A nanobody against the lactose/cellobiose transporter subunit IIA

The starting design is a nanobody that lies against the helices and loops of subunit IIA of a PTS lactose/cellobiose transporter. Every structure and every change in binding described here comes from computation, and none has been confirmed by measurement. Residues are numbered sequentially along each chain, not by an antibody scheme.

Target: MEINEQQIMTIIGAAGASKAKAFGALAKVREHDYEGARAMLVEAKEADLQAHQVQTEIITAALSGSDDSGANLLMVHAQDHYMTSQLARDLIAEIVNIFEARDAEQDK

Starting design: QVQLQESGGGLVQAGGSLRLSCAASGYISDFLRVGWYRQAPGKEREFVAAITRRGRTNYADSVKGRFTISRDNAKNTVYLQMNSLKPEDTAVYYCAARDKSDPYKSYWGQGTQVTVSS

Predicted complex (target, then binder):
């Protein structure tokens, strides 16, 4: 059981792209473009699917009865990128909705 | 399931006016905010204007002073009055609103074409 270094770098790259798009959505909030912000968050979610697919491949390979502890630290690092990008995306989605609701409650 | 529908697009000469309408399958007043967006060929969809349930309006800088968003609850419609139209206003115009329960989901209409000729 060996974790492919290319798979690990793919997880990190996809998670990074997702996080960048999610933070980009906050820029749309400044312009009151909440639907544009949500569209970017959907793109961020799509980018995370690549990381999830590779992570599933790695988990499936590990369940085949082999374990390569030599790749554990790199795998942990890749999972940290994926998990933090997912958290950032979900938190930013709620922040967008909070700002939109506050705008909607204000008088003209 | 909510559906939005735009109408009122067409061909107009530069300097002219059009009024777009956005209707919903439910009550338009149930949305906290209804927005107009536009997309020209080969460009990203961009924000145009929005109106909140309490009547607050927002406009993109490119349309301020020329476009006016309004709501008529009796007719269940949000309007975009577009005056002093320019060729660069040519685009498909969409109305959109947020889903109440899913933070990632918005409702979009099918779009209405606006073409401004010089």
């Amino acid at each position: 059981m060996e974790i492919n270094e290319q798979q690990i770098m793919t997880i990190i790259g996809a998670a990074g792209a997702s996080k960048a798009k999610a933070f980009g959505a906050l820029a749309k909030v400044r312009e009151h473009d909440y639907e544009g912000a949500r569209a970017m968050l959907v793109e961020a979610k799509e980018a995370d699917l690549q990381a999830h697919q590779v992570q599933t491949e790695i988990i499936t390979a590990a369940l085949s009865g082999s374990d390569d502890s030599g790749a554990n630290l790199l795998m942990v690092h890749a999972q940290d990128h994926y998990m933090t990008s997912q958290l950032a995306r979900d938190l930013i989605a709620e922040i967008v909705n909070i700002f939109e609701a506050r705008d909607a409650e204000q008088d003209k | 399931q909510v559906q939005l529908q735009e109408s009122g697009g067409g061909l107009v000469q530069a300097g002219g006016s059009l009024r777009l309408s956005c209707a919903a399958s439910g009550y338009i007043s149930d949305f906290l905010r209804v927005g107009w967006y536009r997309q020209a060929p080969g460009k990203e969809r961009e924000f145009v204007a929005a109106i909140t349930r309490r009547g607050r309006t927002n406009y993109a800088d490119s349309v301020k002073g020329r476009f006016t968003i309004s709501r008529d609850n009796a007719k269940n419609t949000v309007y975009l009055q577009m005056n002093s139209l320019k060729p660069e206003d040519t685009a498909v115009y969409y109305c959109a609103a947020r889903d109440k329960s899913d933070p990632y989901k918005s409702y979009w209409g099918q779009g209405t074409q606006v073409t401004v000729s010089s």

The binder's CDR1 and CDR2 meet the target's acid-rich C-terminal end and also reach its His32. Framework residues Tyr37, Phe47 and Trp108 cover the target's Asp33 and Glu35, while CDR3 extends over the helices bearing Arg38 and Arg89. Each candidate makes one swap in the running best, initially this design.

The first candidate is R33P. The binder's Arg33, in CDR1, hydrogen-bonds to the backbone of the target's His32 and rests against His32, Tyr34 and Glu100. The predicted effect on affinity is a steep decline from the running best. No reliable pose emerges. Proline restricts the backbone and removes its amide hydrogen, which may distort the loop.

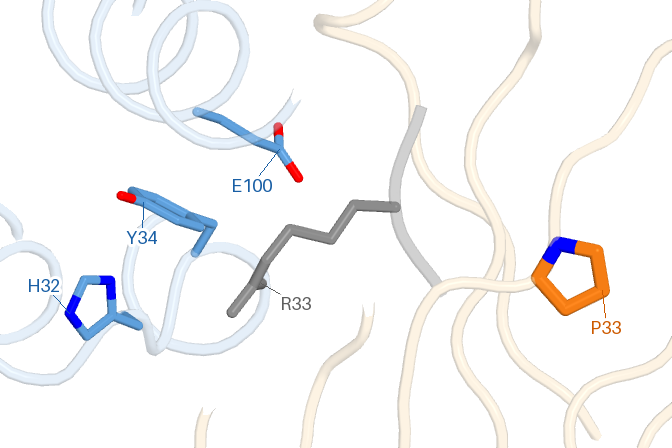
R33P laid onto the earlier pose, with the old side chain gray, the new one orange and the target's His32, Tyr34 and Glu100 blue. These views use one predicted model apiece and draw its polar contacts as dashes; the text counts only contacts that most of the models share.

G55Y replaces a CDR2 glycine that only grazes the target's Lys108. What it produces in the model is essentially unaltered binding. The tyrosine finds no lasting contact, while the binder's Arg98 trades its salt bridge to the target's Glu100 for a hydrogen bond to Asn97. The position seems to have room for a ring but no partner for it.

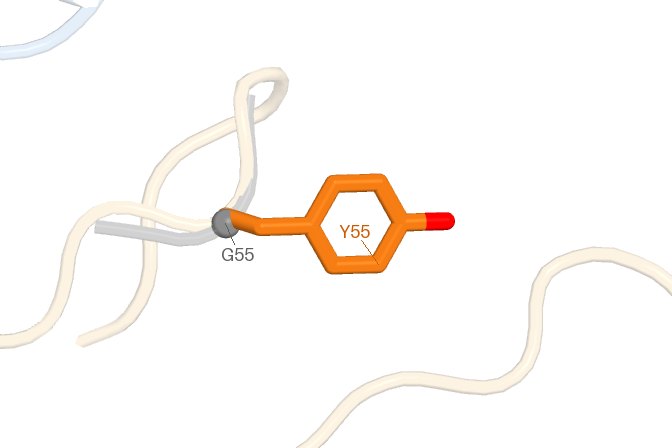
G55Y, with no target residue near enough to be drawn.

R33N shortens the CDR1 arginine that lies against the target's His32, Tyr34 and Glu100. Predicted binding stays about level. Asparagine merely brushes the target and some contacts with its Asp33 and Glu35 fade, but the binder's Arg53 gains a salt bridge to Glu105. Such compensation may make the long, charged side chain dispensable.

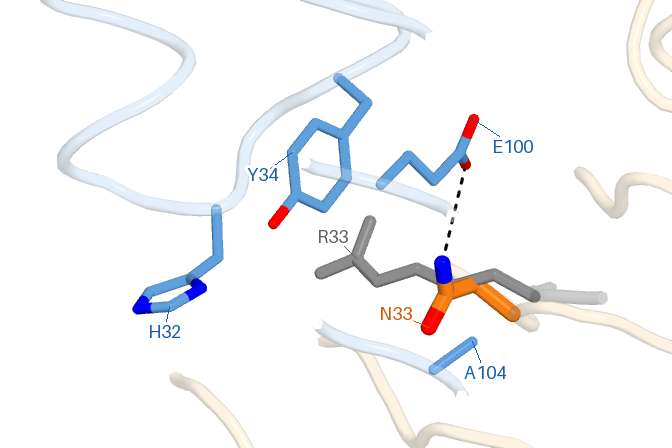
R33N with the target's His32, Tyr34, Glu100 and Ala104.

S106L changes the CDR3 serine that hydrogen-bonds to the target's Glu35 and Arg38. The computed consequence is greatly weakened binding, and the complex has no dependable arrangement. Leucine probably brings too much nonpolar bulk between charged groups, with no hydroxyl to satisfy them.

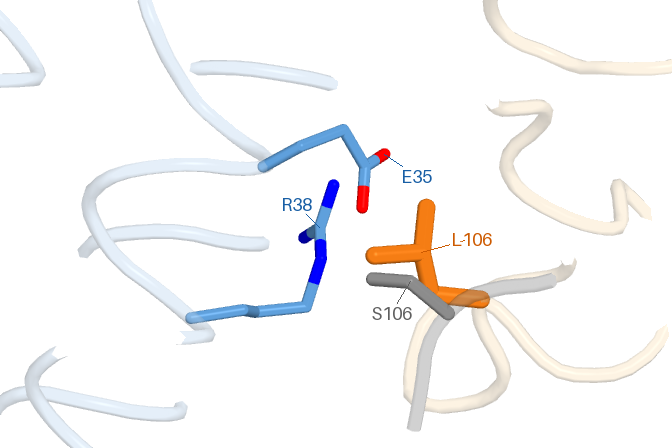
S106L laid onto the earlier pose, beside the target's Glu35 and Arg38.

R54D reverses a charge in CDR2, where Arg54 lies along the target's Glu105, hydrogen-bonds to its backbone and forms a salt bridge with Asp107. With this swap, the binder is expected to grip far worse. The model cannot place it with confidence, plausibly because an attraction to the acidic tail has become a repulsion.

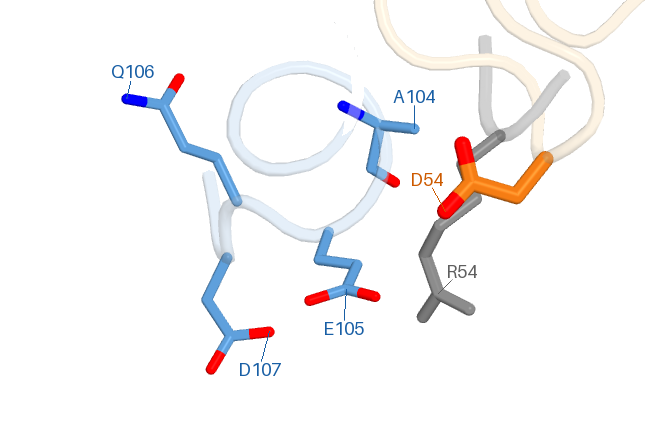
R54D beside the target's Ala104, Glu105, Gln106 and Asp107.

R56N alters another CDR2 arginine, which hydrogen-bonds to the target's Gln106 and leans on Gln106 and Lys108. Predicted affinity declines from the running best. Asparagine keeps that packing and bonds to the backbone of the target's Asp103, Gln106 and Lys108, so the contacts do not explain the loss. Less positive charge near an acidic surface may be responsible.

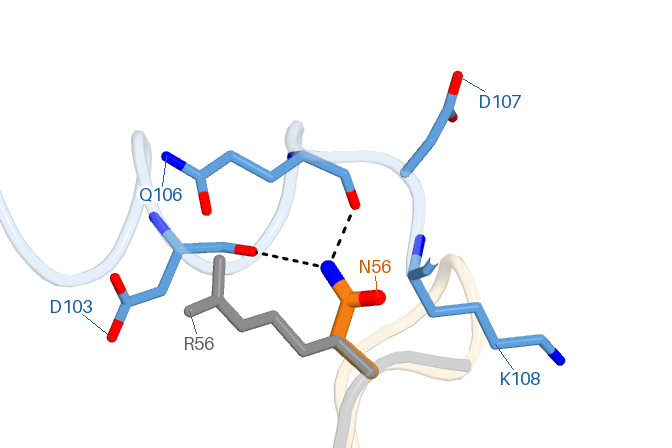
R56N with the target's Asp103, Gln106, Asp107 and Lys108.

R53N replaces a CDR2 arginine that has no persistent contact with the target. What follows, by prediction, is weaker binding. Asparagine just reaches the target's Ala104, and CDR3 loses hydrogen bonds to the target's Arg38 and Arg89. The arginine may contribute through longer-range attraction or by helping to orient the binder.

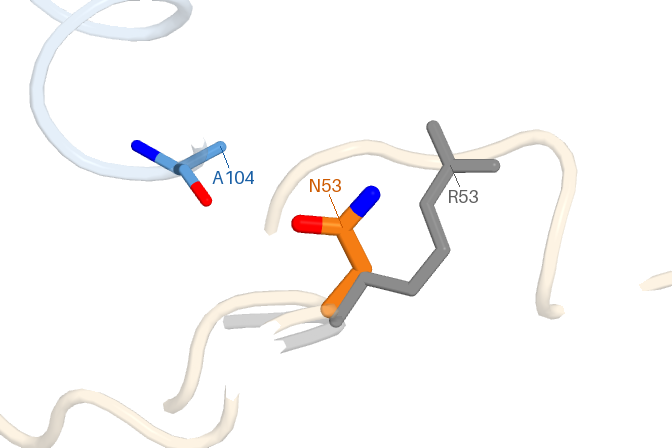
R53N near the target's Ala104.

G55P returns to the binder's glycine at the fringe of the target's Lys108. Modelled binding drops. Proline makes no stable contact, and the binder's neighboring Arg56 loses its hydrogen bond to the target's Gln106. Since tyrosine is tolerated, backbone restriction is a likelier cause than size.

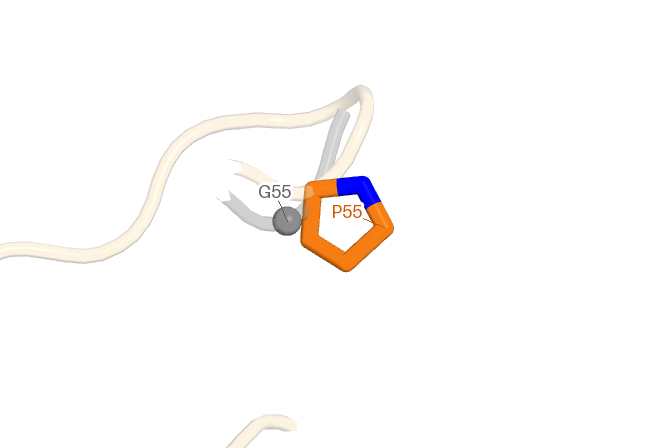
G55P, with no target residue within drawing range.

R54V puts a short, branched residue in place of the arginine that engages the target's Glu105 and Asp107. The expected consequence is weakened binding. Valine only skims the target's Ala104 and Gln106, and CDR3 gives up contacts with Arg38 and Arg89. Even without a negative charge in its place, losing the arginine's reach and salt bridge appears costly.

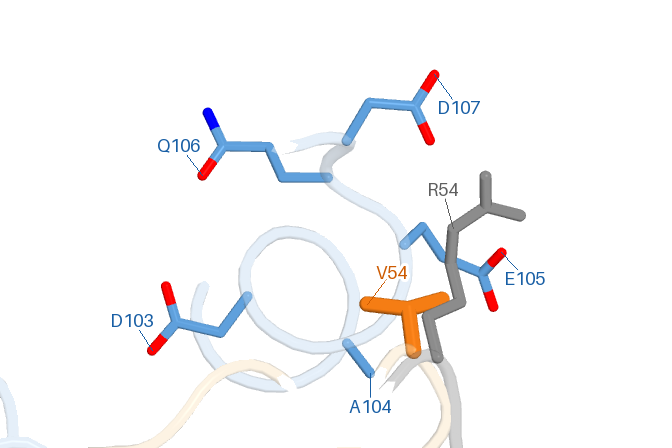
R54V beside the target's stretch from Asp103 to Asp107.

R56D places an acid where the binder's arginine meets the target's Gln106 and Lys108. This binder is predicted to grip much worse, and no convincing pose is found. The decline exceeds that with the similarly sized asparagine, suggesting that the tail's acids outweigh any attraction to its lysine.

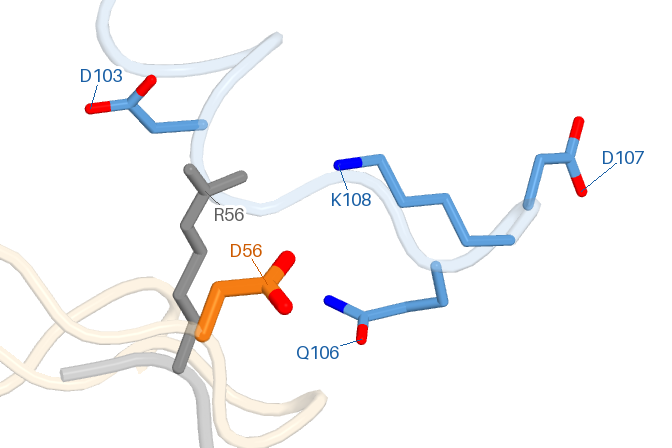
R56D with the target's Asp103, Gln106, Asp107 and Lys108.

T52D changes the CDR2 threonine that sits against the target's Ala104. Computed affinity falls far below the running best, with no well-defined binding mode. A carboxylate is presumably ill suited to a spot facing a methyl group and close to the target's Asp103.

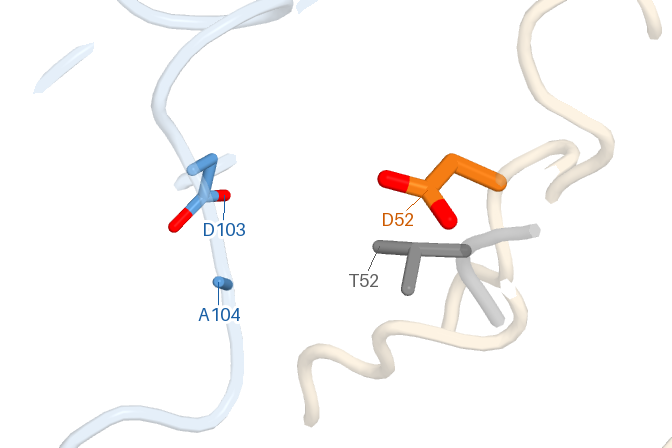
T52D beside the target's Asp103 and Ala104.

R33L makes a nonpolar residue of the CDR1 arginine that touches the target's His32, Tyr34 and Glu100. The modelled result is much the same binding. Leucine still packs against Tyr34 and Glu100. CDR3 loses some contacts, while the binder's Arg53 and Arg54 gain salt bridges to the target's Glu105. As with asparagine, the charge at this position appears optional.

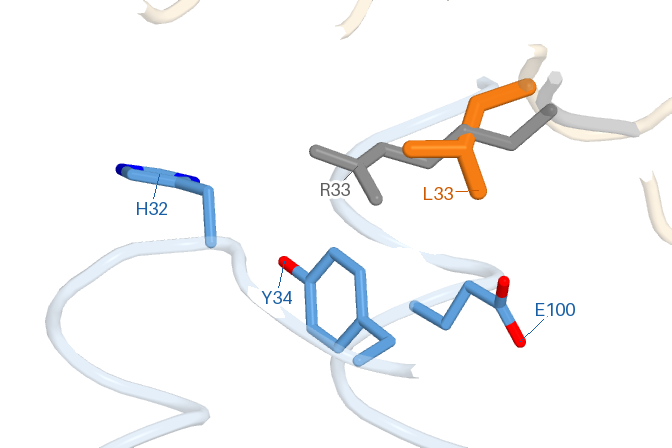
R33L with the target's His32, Tyr34 and Glu100.

R54I substitutes isoleucine for the CDR2 arginine that pairs with the target's Asp107 and runs along Glu105. Predicted binding drops sharply, and the model settles on no trustworthy pose. Like aspartate and valine, isoleucine cannot supply the salt bridge, which probably accounts for the shared decline. Why it fares worse than valine is unclear.

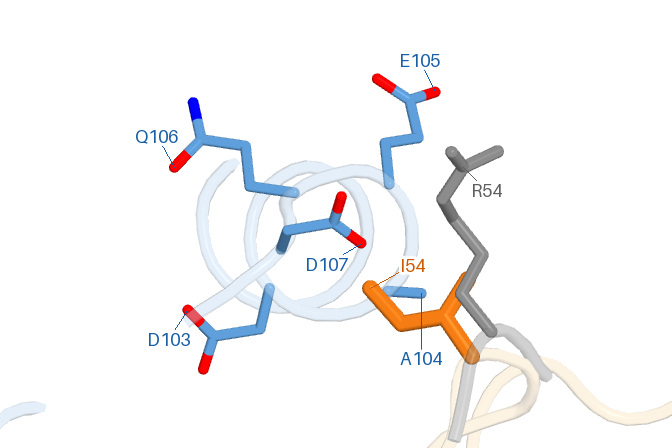
R54I beside the target's stretch from Asp103 to Asp107.

L32S shrinks the CDR1 leucine that rests on the target's Ala104. The computed consequence is weakened binding. Serine scarcely reaches the alanine, and the binder's Arg54 and Tyr104 lose hydrogen bonds to the target's Glu105 backbone and Arg89, respectively. This small hydrophobic contact may steady the wider interface.

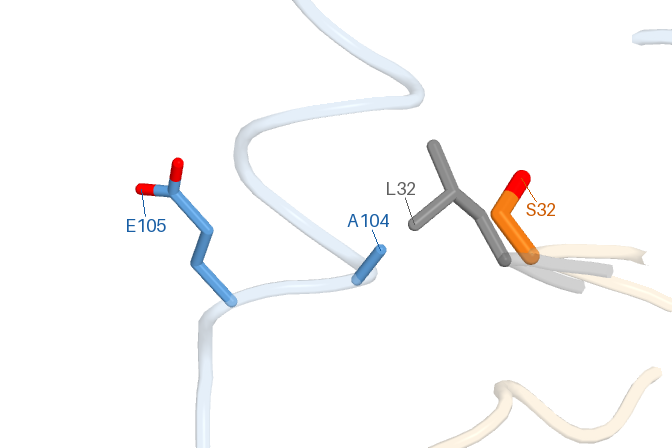
L32S with the target's Ala104 and Glu105.

S106T adds a methyl group to the CDR3 serine that bonds to the target's Glu35 and Arg38. With it, the binder is predicted to grip better, and this candidate becomes the running best. Threonine keeps the hydrogen bond to Glu35 and also packs against that residue, although the bond to Arg38 and a few nearby contacts lapse. Unlike leucine, it adds little bulk and retains the hydroxyl, which is probably why it fits.

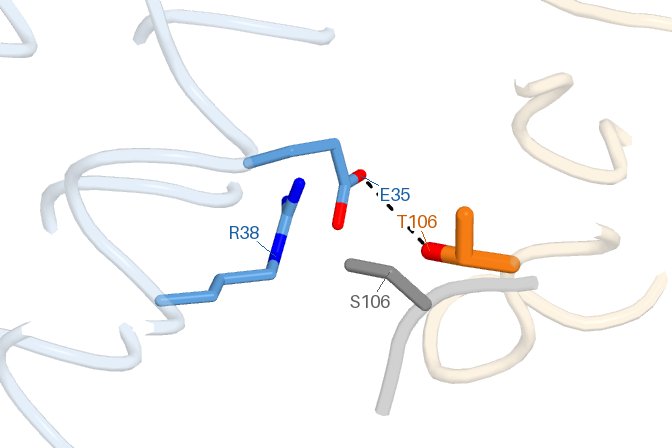
S106T beside the target's Glu35 and Arg38.

R98H is made in the design carrying S106T. There the CDR3 arginine forms a salt bridge with the target's Glu100 and a hydrogen bond with Asn97, but also lies against the like-charged Arg38. Predicted affinity improves on the running best, and the swap is carried forward. Histidine hydrogen-bonds to the target's Arg38 and packs on it, while its backbone bonds to Glu35. The binder's Tyr37 and Tyr104 regain contacts too. Replacing a repulsion with a hydrogen bond seems to be worth more than the lost salt bridge.

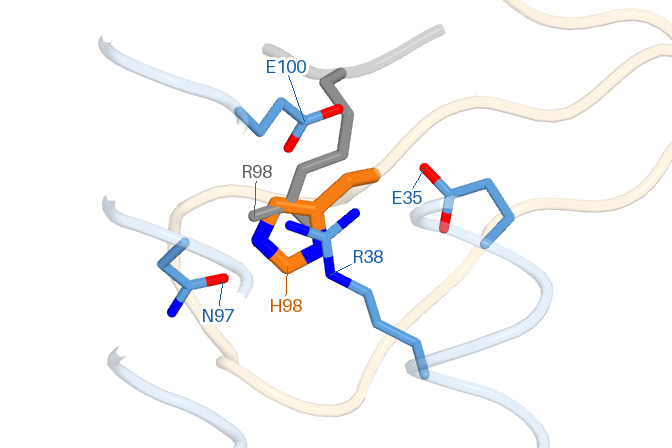
R98H with the target's Glu35, Arg38, Asn97 and Glu100.

Y104H, on top of S106T/R98H, changes the CDR3 tyrosine that packs against the target's Leu41, Val42, Arg89 and Ala93 and hydrogen-bonds to Arg89 and Asp90. What it produces in the model is far weaker binding. Histidine leaves that patch and makes only glancing contact with the target's Glu94 and Asn97, and the binder's His98 loses its backbone bond to Glu35. The smaller, more polar ring probably cannot both cover the nonpolar surface and reach the charged pair.

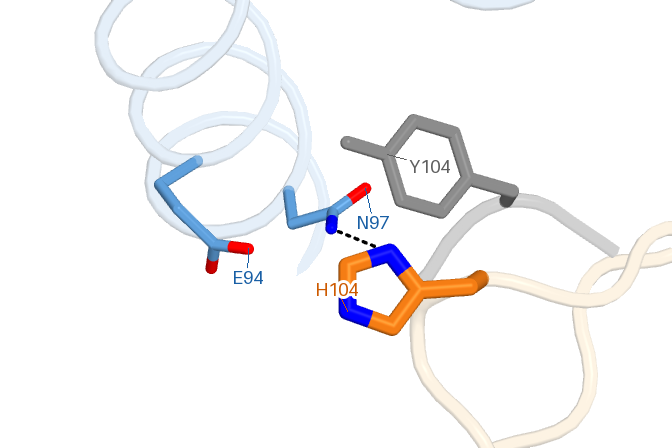
Y104H with the earlier binder laid onto the new pose, near the target's Glu94 and Asn97.

T52L enlarges the CDR2 threonine that touches the target's Ala104. Computed binding drops steeply. Leucine packs on both Asp103 and Ala104, but the binder's His98 and Thr106 lose their hydrogen bonds to the target's Glu35, which pairs with the binder's Arg33 and Tyr37 instead. The extra bulk may shift the whole nanobody, trading a local contact for a poorer fit in CDR3.

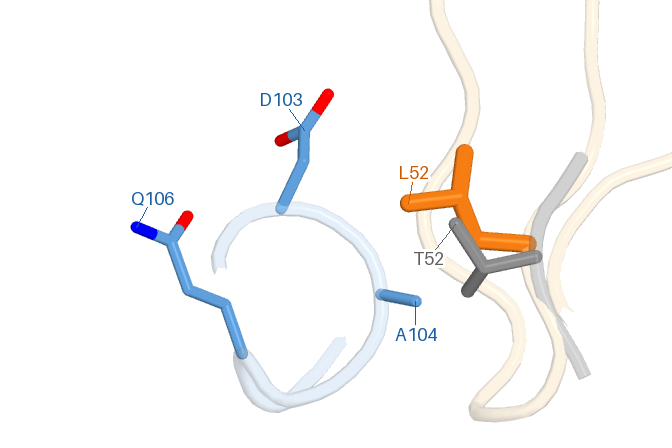
T52L with the target's Asp103, Ala104 and Gln106.

T52P puts a rigid ring at the same spot facing the target's Ala104. The expected consequence is weakened binding. Proline keeps that contact, and the binder's Arg54 gains a backbone hydrogen bond to the alanine. However, Arg54 loses its packing on the target's Glu105 and its salt bridge to Asp107, and Arg56 comes away from Gln106. Proline likely reshapes the loop that presents these arginines.

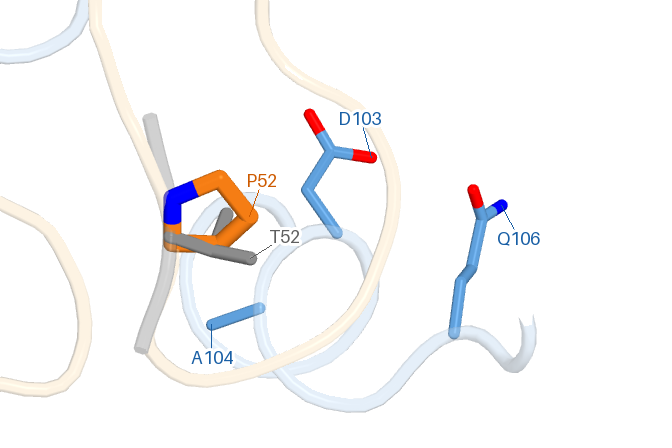
T52P with the target's Asp103, Ala104 and Gln106.

The best design overall is S106T/R98H. It is predicted to bind far better than the starting design, though its modelled interface carries only moderate confidence.

Final design: QVQLQESGGGLVQAGGSLRLSCAASGYISDFLRVGWYRQAPGKEREFVAAITRRGRTNYADSVKGRFTISRDNAKNTVYLQMNSLKPEDTAVYYCAAHDKSDPYKTYWGQGTQVTVSS

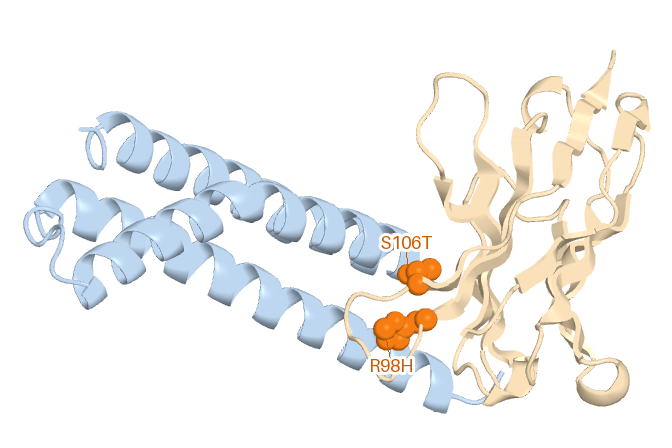
The final complex, with the target pale blue, the binder pale orange and the side chains changed by S106T/R98H as orange spheres.

The predictions favor a binder whose CDR3 is closely matched to the target's Glu35 and Arg38, with a small hydroxyl-bearing residue at position 106, threonine best among those tried, and histidine in preference to arginine at position 98. They favor tyrosine at the binder's position 104, covering the target's Leu41, Val42 and Ala93 while bonding to Arg89 and Asp90. Framework residues Tyr37, Phe47 and Trp108 sit over the target's Asp33 and Glu35, but their importance is untested.

At the target's acidic tail, the predictions favor keeping the binder's Arg53, Arg54 and Arg56, with Leu32 and the compact Thr52 against Ala104. Binder position 33 accepts asparagine or leucine, and position 55 accepts tyrosine, without predicted gain. The changes to avoid are acids in CDR2, proline at positions 33, 52 or 55, leucine at 52 or 106, and the smaller side chains tried at 32 and 104.